Target, the AP complex subunit sigma from Mucorales: MIHFVLIVNRRCQTRFSRYYNDNEITKQKSGFELEIARKTVIRKPGQCLFFKHGKYTIVYRIYASLYFVVGCDEQENEFGILESIQAWVEAMDCYFEKVTELDLVFNLEKVHMIMDEIVLKGSLAETNQERVLAPIYALTDA

Starting minibinder: SPSPAERLQEARDVLENQAEIFLDLKARGELSEEDQAIVIRIIMEYARVHGVDPAIRAALLRRLNQ

The two are predicted to dock like this:
Amino acid sequence: MIHFVLIVNRRCQTRFSRYYNDNEITKQKSGFELEIARKTVIRKPGQCLFFKHGKYTIVYRIYASLYFVVGCDEQENEFGILESIQAWVEAMDCYFEKVTELDLVFNLEKVHMIMDEIVLKGSLAETNQERVLAPIYALTDA
Amino acid sequence: SPSPAERLQEARDVLENQAEIFLDLKARGELSEEDQAIVIRIIMEYARVHGVDPAIRAALLRRLNQ
Repeated sequence: MIHFVLIVNRRCQTRFSRYYNDNEITKQKSGFELEIARKTVIRKPGQCLFFKHGKYTIVYRIYASLYFVVGCDEQENEFGILESIQAWVEAMDCYFEKVTELDLVFNLEKVHMIMDEIVLKGSLAETNQERVLAPIYALTDA
Repeated sequence: SPSPAERLQEARDVLENQAEIFLDLKARGELSEEDQAIVIRIIMEYARVHGVDPAIRAALLRRLNQ
């Protein structure tokens, strides 16, 4: 199961977060996210894109100076999660043409809609880019 | 599936995160006054649509204007 998703910047600041069925994390969210951000941003190019943090496996990718991070349990395949992050990054890239922190505040609804198409209730729902973006493109004509 | 209370808490968590991003961008001079007004409107509309209490929305608006 996917327990949470984050976008963090190089300064270890959280720019996006979603939690799926994980009530204990939400009580200490800022400290928890900071620990993960610090461990993620210090990793070097060519290092393994996943690591353990407590009971979670942390899987990440870097895109446009932002870190796209997923926390999952041992039931998930890390390579499947990497593919899910790639689908997330590609959907964001297609929609925003190189996402920035400004896009996260100007396009709040669309950022969350893209994530909700990819991950539903902590499970991978859709990875086909056309199917992910179709509902979001319908909103751009409004 | 999330309960109505869980959906409301998720919305409040999103709003807290957006307020932090906005205030950081504003403090760094990355938002014009026009863009600040646009982002504040986006945040406040999200709060309204997701049923955030009017008192909490009023406090949020004061925070965004600091």

All structures and binding effects described here were predicted by a model, and experiments might show something different.

Round 1 tested I21Y in the binder's first helix, where I21 lay against target R15 and V105. The edit was expected to weaken the complex greatly. The variant could not be placed on the target with confidence, which suggests that the site suited a compact aliphatic side chain better than a large ring with a polar tip. The starting design remained the parent sequence, the best so far and the basis for the next edit.

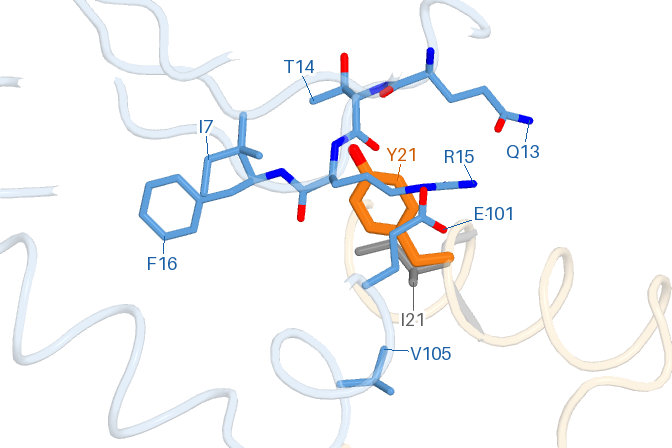
I21Y laid onto the earlier design's pose, with the old side chain in gray, the new one in orange, and target residues including R15, E101 and V105 in blue. In every panel, a dashed line is a polar contact in that particular model; the discussion ignores those that don't recur across predictions.

Round 2 made the edit D24S, one turn further along. Binder D24 formed salt bridges with target R11 and R15, although it also sat near the like charge of target E101. The variant's predicted grip on the target loosened, and the edit was dropped. No reliable binding arrangement emerged. A short, neutral serine cannot pair with arginine as a carboxylate does, and the lost attraction probably outweighed any relief from repulsion.

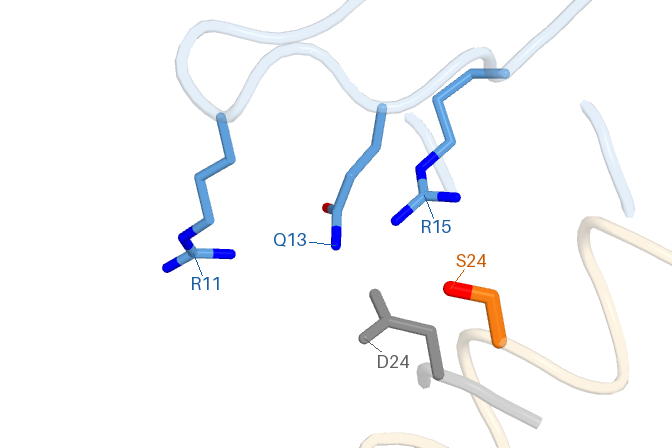
D24S beside target R11, Q13 and R15.

Round 3 introduced D35Q in the second helix, where D35 rested against target F106. With this edit, the binder was predicted to bind more avidly, and the variant became the parent sequence. Q35 touched the same aromatic residue. A neutral, slightly longer side chain was plausibly a better neighbor for the ring, since shielding a charged group from water is costly.

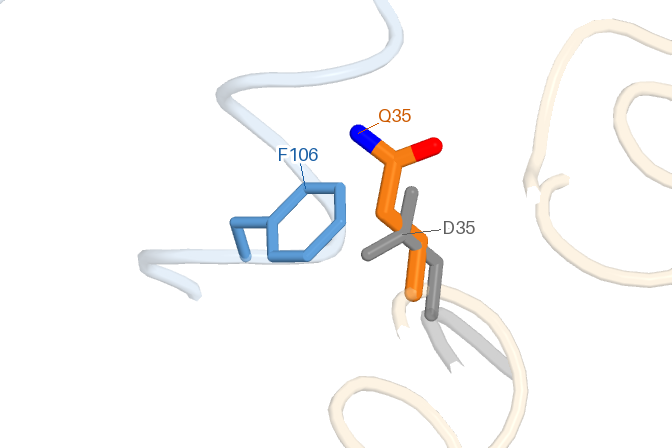
D35Q beside target F106.

Round 4 examined V39F, also in the second helix, where the valine met target V105 and F106. A much weaker complex was predicted, and the parent sequence stood. The model found no dependable placement for the variant. Both side chains are hydrophobic, so the likely difficulty was fitting a phenyl ring into a space suited to valine.

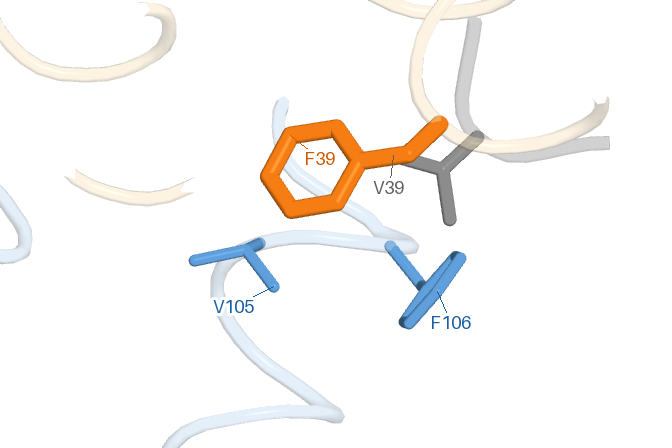
V39F with target V105 and F106.

Round 5 tested E30I in the loop between the binder's helices, where E30 only grazed target L102. The modelled grip neither tightened nor loosened appreciably, and the edit was not kept. I30 made the same glancing contact, while binder L31 lost its own contact with L102. The position was probably too peripheral for a hydrophobic side chain to bury much surface.

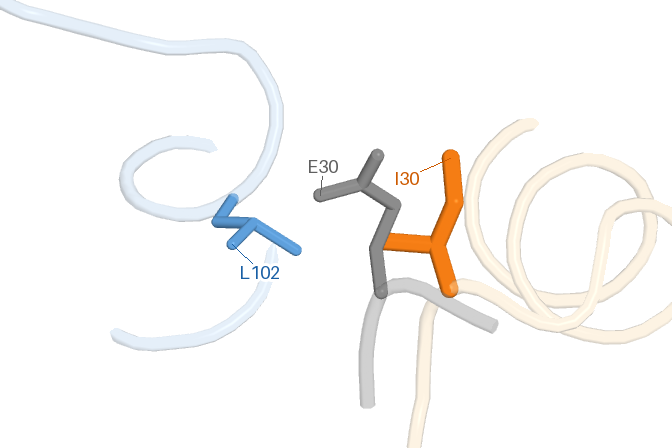
E30I near target L102.

Round 6 made the edit L25F in the first helix, where the leucine lay against target L102 and V105. With L25F, the binder was expected to bind more avidly, and the edit joined D35Q in the parent sequence. F25 kept both partners and also reached target R15 and E101, so the broader ring probably covered surface that leucine had left open.

The surrounding contacts shifted as well. Binder P2 met target L120, binder E10 formed a salt bridge with target R18, and binder N17 hydrogen-bonded to the backbone of target S17. In exchange, binder V14, I21 and D24 lost their links to target L108, V105 and R11, respectively.

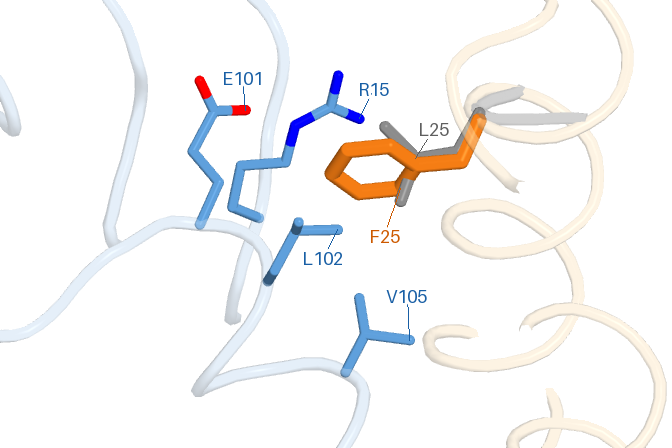
L25F with target R15, E101, L102 and V105, the old binder laid onto the new pose.

Round 7 introduced V14M in the first helix, where the valine sat against target R18 and H112. The edit was expected to weaken the complex severely and was set aside. The variant's position on the target was uncertain. A long, flexible methionine may have fitted poorly where a short, branched side chain had let the helix approach closely.

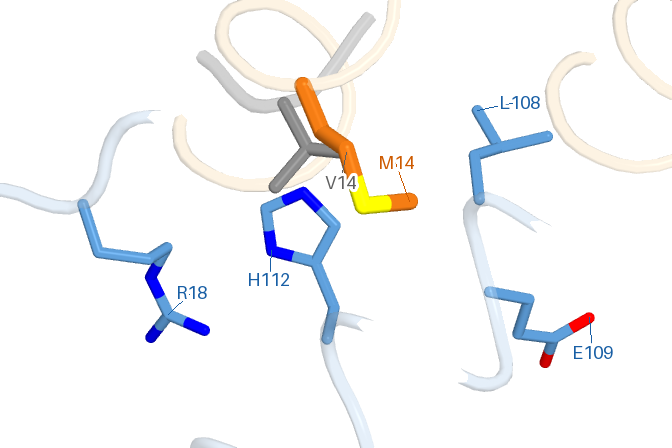
V14M among target R18, L108, E109 and H112.

Round 8 examined Q18M, a turn along the same helix, where the glutamine leaned on target L108. The computed grip loosened sharply, and Q18 was retained. M18 touched target L108 and E109, and binder I21 gained contacts with target V105 and L108. However, the interactions that binder P2, E10 and N17 had acquired in round 6 disappeared. Glutamine's amide, which had hydrogen-bonded to the backbone of target L104 in the starting design, may have helped position the helix in a way that extra nonpolar contact could not.

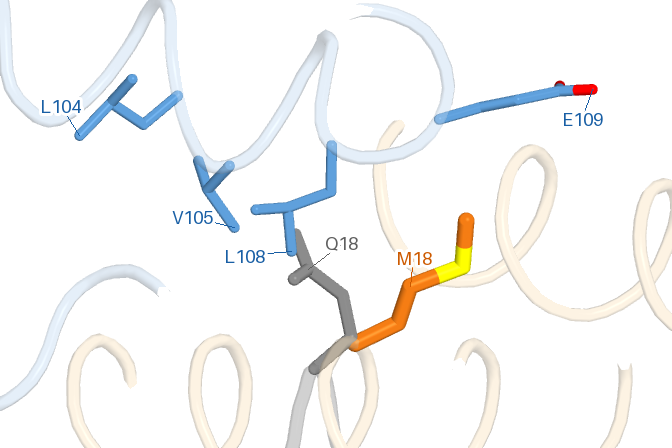
Q18M with target L104, V105, L108 and E109.

Round 9 tested Q18E, replacing the same glutamine beside target L108. With this edit, the binder was predicted to bind far less avidly, and the parent sequence was unchanged. No trustworthy complex was obtained. Glutamate has nearly the shape of glutamine, but it carries a charge and, like methionine, lacks a side-chain hydrogen-bond donor. Together the two edits suggested a preference for the neutral amide.

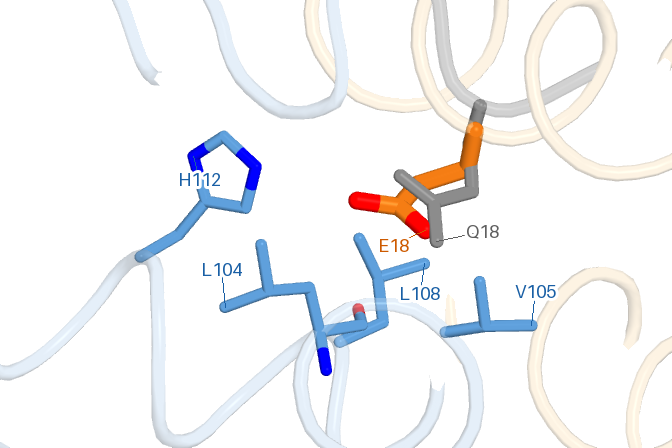
Q18E laid onto the earlier design's pose, with target L104, V105, L108 and H112.

Round 10 made the edit I43Y in the second helix, where the isoleucine only brushed target L108. The complex was expected to weaken, and the edit was discarded. Y43 lay against target V105 and L108 and hydrogen-bonded to the V105 backbone. Binder Q18 also gained a hydrogen bond to target H112, and binder E20 a salt bridge with target K29. Yet binder P2 parted from target L120 and K121, and binder E10 from target R18. Accommodating the ring may have shifted the binder at the expense of its N-terminal contacts.

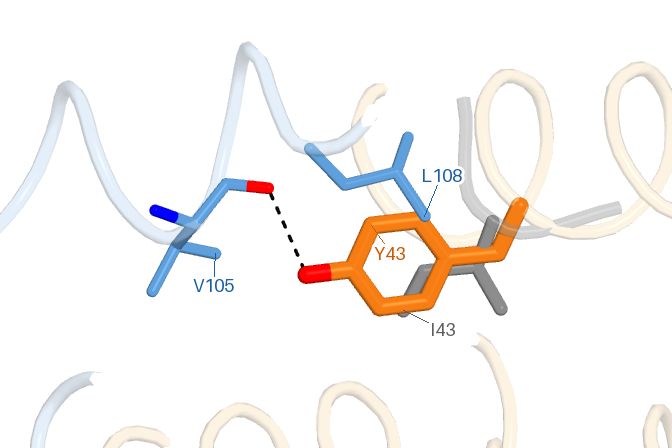
I43Y beside target V105 and L108.

Round 11 introduced I21Q, at a first-helix residue that now rested on target R15. The variant's predicted grip loosened greatly, so I21 stayed. As with tyrosine at this position, the model could not settle on a bound arrangement. Because glutamine is much slimmer than tyrosine, bulk alone was an unlikely explanation, and isoleucine's branched, wholly nonpolar character probably mattered.

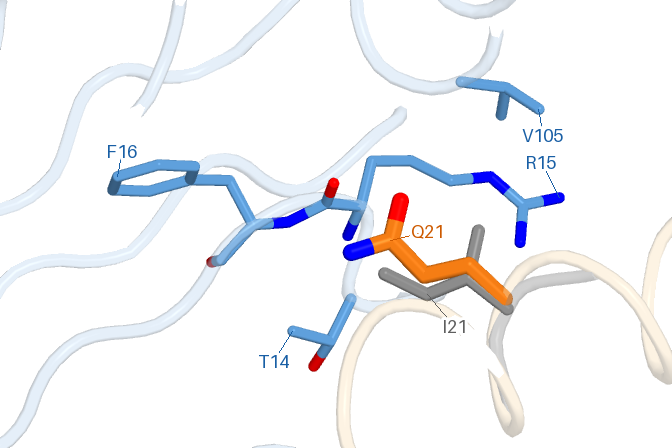
I21Q laid onto the earlier design's pose, with target T14, R15, F16 and V105.

Round 12 examined N17R in the first helix, where the asparagine hydrogen-bonded to target S17 and K29. With N17R, the binder was expected to bind more avidly, and the edit entered the parent sequence. Binder R17 kept a hydrogen bond to target S17, lay along target T14 and formed a salt bridge with target E33. Arginine's reach likely helped, offering an aliphatic stem for packing and a positive tip for the acidic partner.

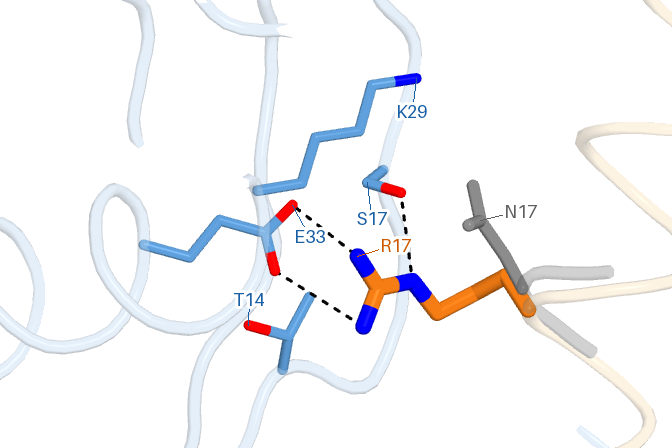
N17R with target T14, S17, K29 and E33.

Round 13 tested L23H+R28N, both in the first helix. L23 had no persistent contact with the target, while R28 sat near the like charges of target R11 and R15. The modelled grip tightened, and both edits were carried forward.

H23 likewise found no regular partner, and N28 only skimmed target Q13. Binder E30 gained a salt bridge with target R15, though it also came close to the like charge of target E101, and binder D24 lost its bridge to R15. Hydrogen bonds from binder R17 to target S17 and from binder Q18 to the target L104 backbone were also lost. Removing a positive charge from beside the target's arginines was a plausible source of the gain, but neither edit was tested alone, so neither could be credited.

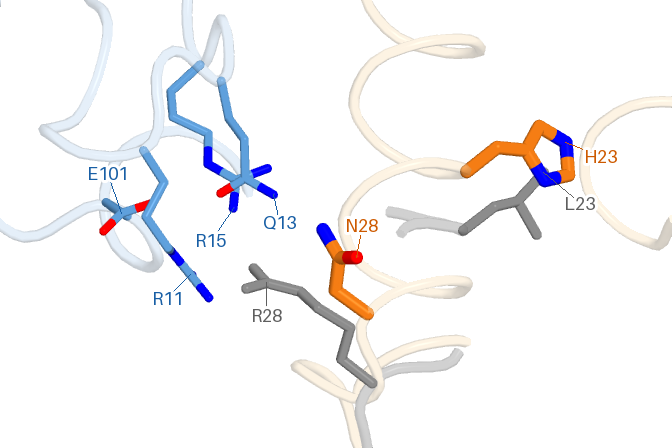
The L23H+R28N variant in close-up with target R11, Q13, R15 and E101.

Round 14 made the edits F25Y+Y46K, one in each helix. F25 contacted target R15, E101, L102 and V105, and Y46 lay across target L108 and E109. The pair was expected to weaken the complex greatly and was not adopted. The variant had no convincing placement on the target. Burying a new hydroxyl at position 25 could have been costly, as could trading an aromatic face for a charge at position 46, but the two effects could not be separated.

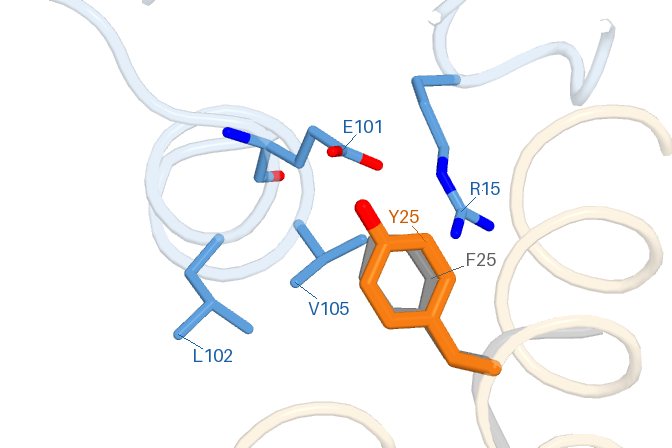
F25Y from the double variant, laid onto the earlier design's pose, with target R15, E101, L102 and V105.

Round 15 introduced H50Q in the second helix, where the histidine rested against target E109 and hydrogen-bonded to it. The computed grip loosened, and H50 was kept. Q50 made no lasting contact with the target. Although glutamine can also donate a hydrogen bond, the more rigid imidazole may have presented its donor to the carboxylate more effectively.

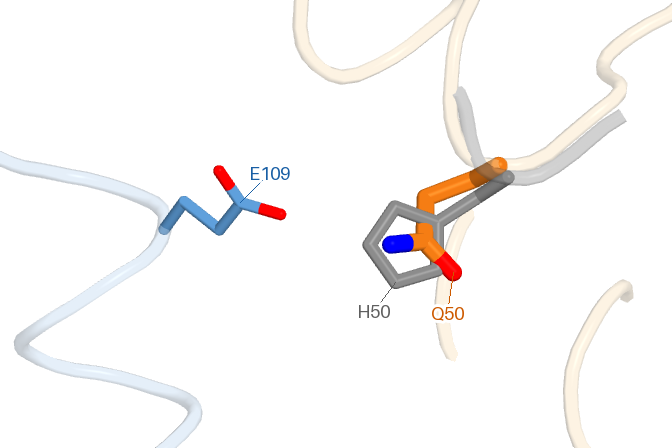
H50Q beside target E109.

Round 16 examined V39F again, now in the updated parent sequence, where V39 still met target V105 and F106. With this edit, the binder was predicted to bind less avidly, and valine was retained. F39 touched V105 but not F106, and binder L31 also lost contact with F106. The penalty was milder than in round 4, but both results were consistent with a ring too bulky for this part of the interface.

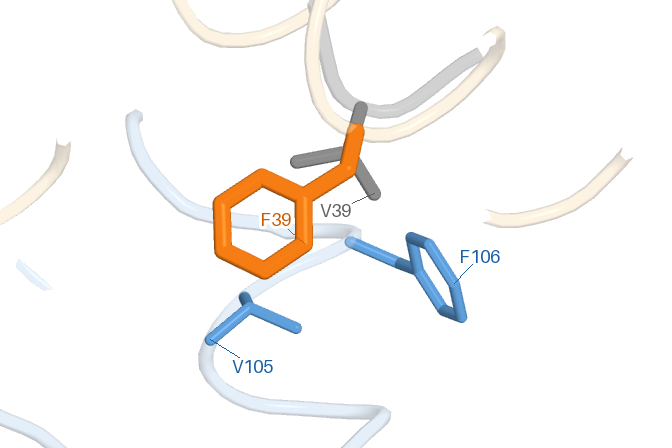
V39F in the later background, with target V105 and F106.

The best design overall carried N17R+L23H+L25F+R28N+D35Q. It was predicted to bind far better than the starting design, and its interface was modelled with confidence.

Final sequence: SPSPAERLQEARDVLERQAEIFHDFKANGELSEEQQAIVIRIIMEYARVHGVDPAIRAALLRRLNQ

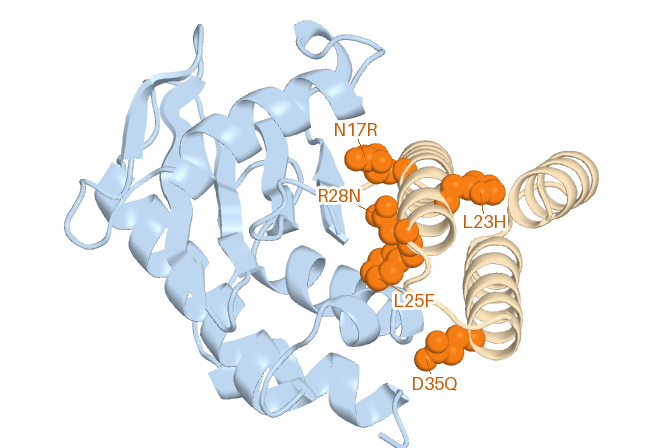
The whole final complex, with the target in pale blue, the binder in pale orange, and side chains that differ from the start as orange spheres.

Overall, the predictions favored a binder that covered the target's hydrophobic L102, V105, F106 and L108 with closely fitted side chains. Phenylalanine was preferred to leucine at binder position 25, whereas compact, branched residues were preferred at V14, I21 and V39. Neutral amides suited position 18, beside target L108, and position 35, beside target F106. Binder L31, I38 and I42 completed the cover of F106 but were never varied, and Y46, against L108 and E109, was changed only as part of a pair.

Around this core, the predictions favored complementary polar partners: arginine at binder position 17 for target E33, and histidine at position 50 for target E109. Target R11 and R15 were best faced by an acidic binder residue, initially D24 and finally E30, and the best design had a neutral residue at nearby position 28. At the binder's N-terminal end, P2 lay against target L120 and K121, while E6 and E10 paired with target K121 and R18, respectively.

The predictions disfavored larger or more polar replacements at the compact positions, loss of the amide at position 18, and removal of an acid that was pairing with the target's arginines. They also disfavored edits such as Q18M and I43Y, which added local contacts while the binder's N-terminal contacts were lost.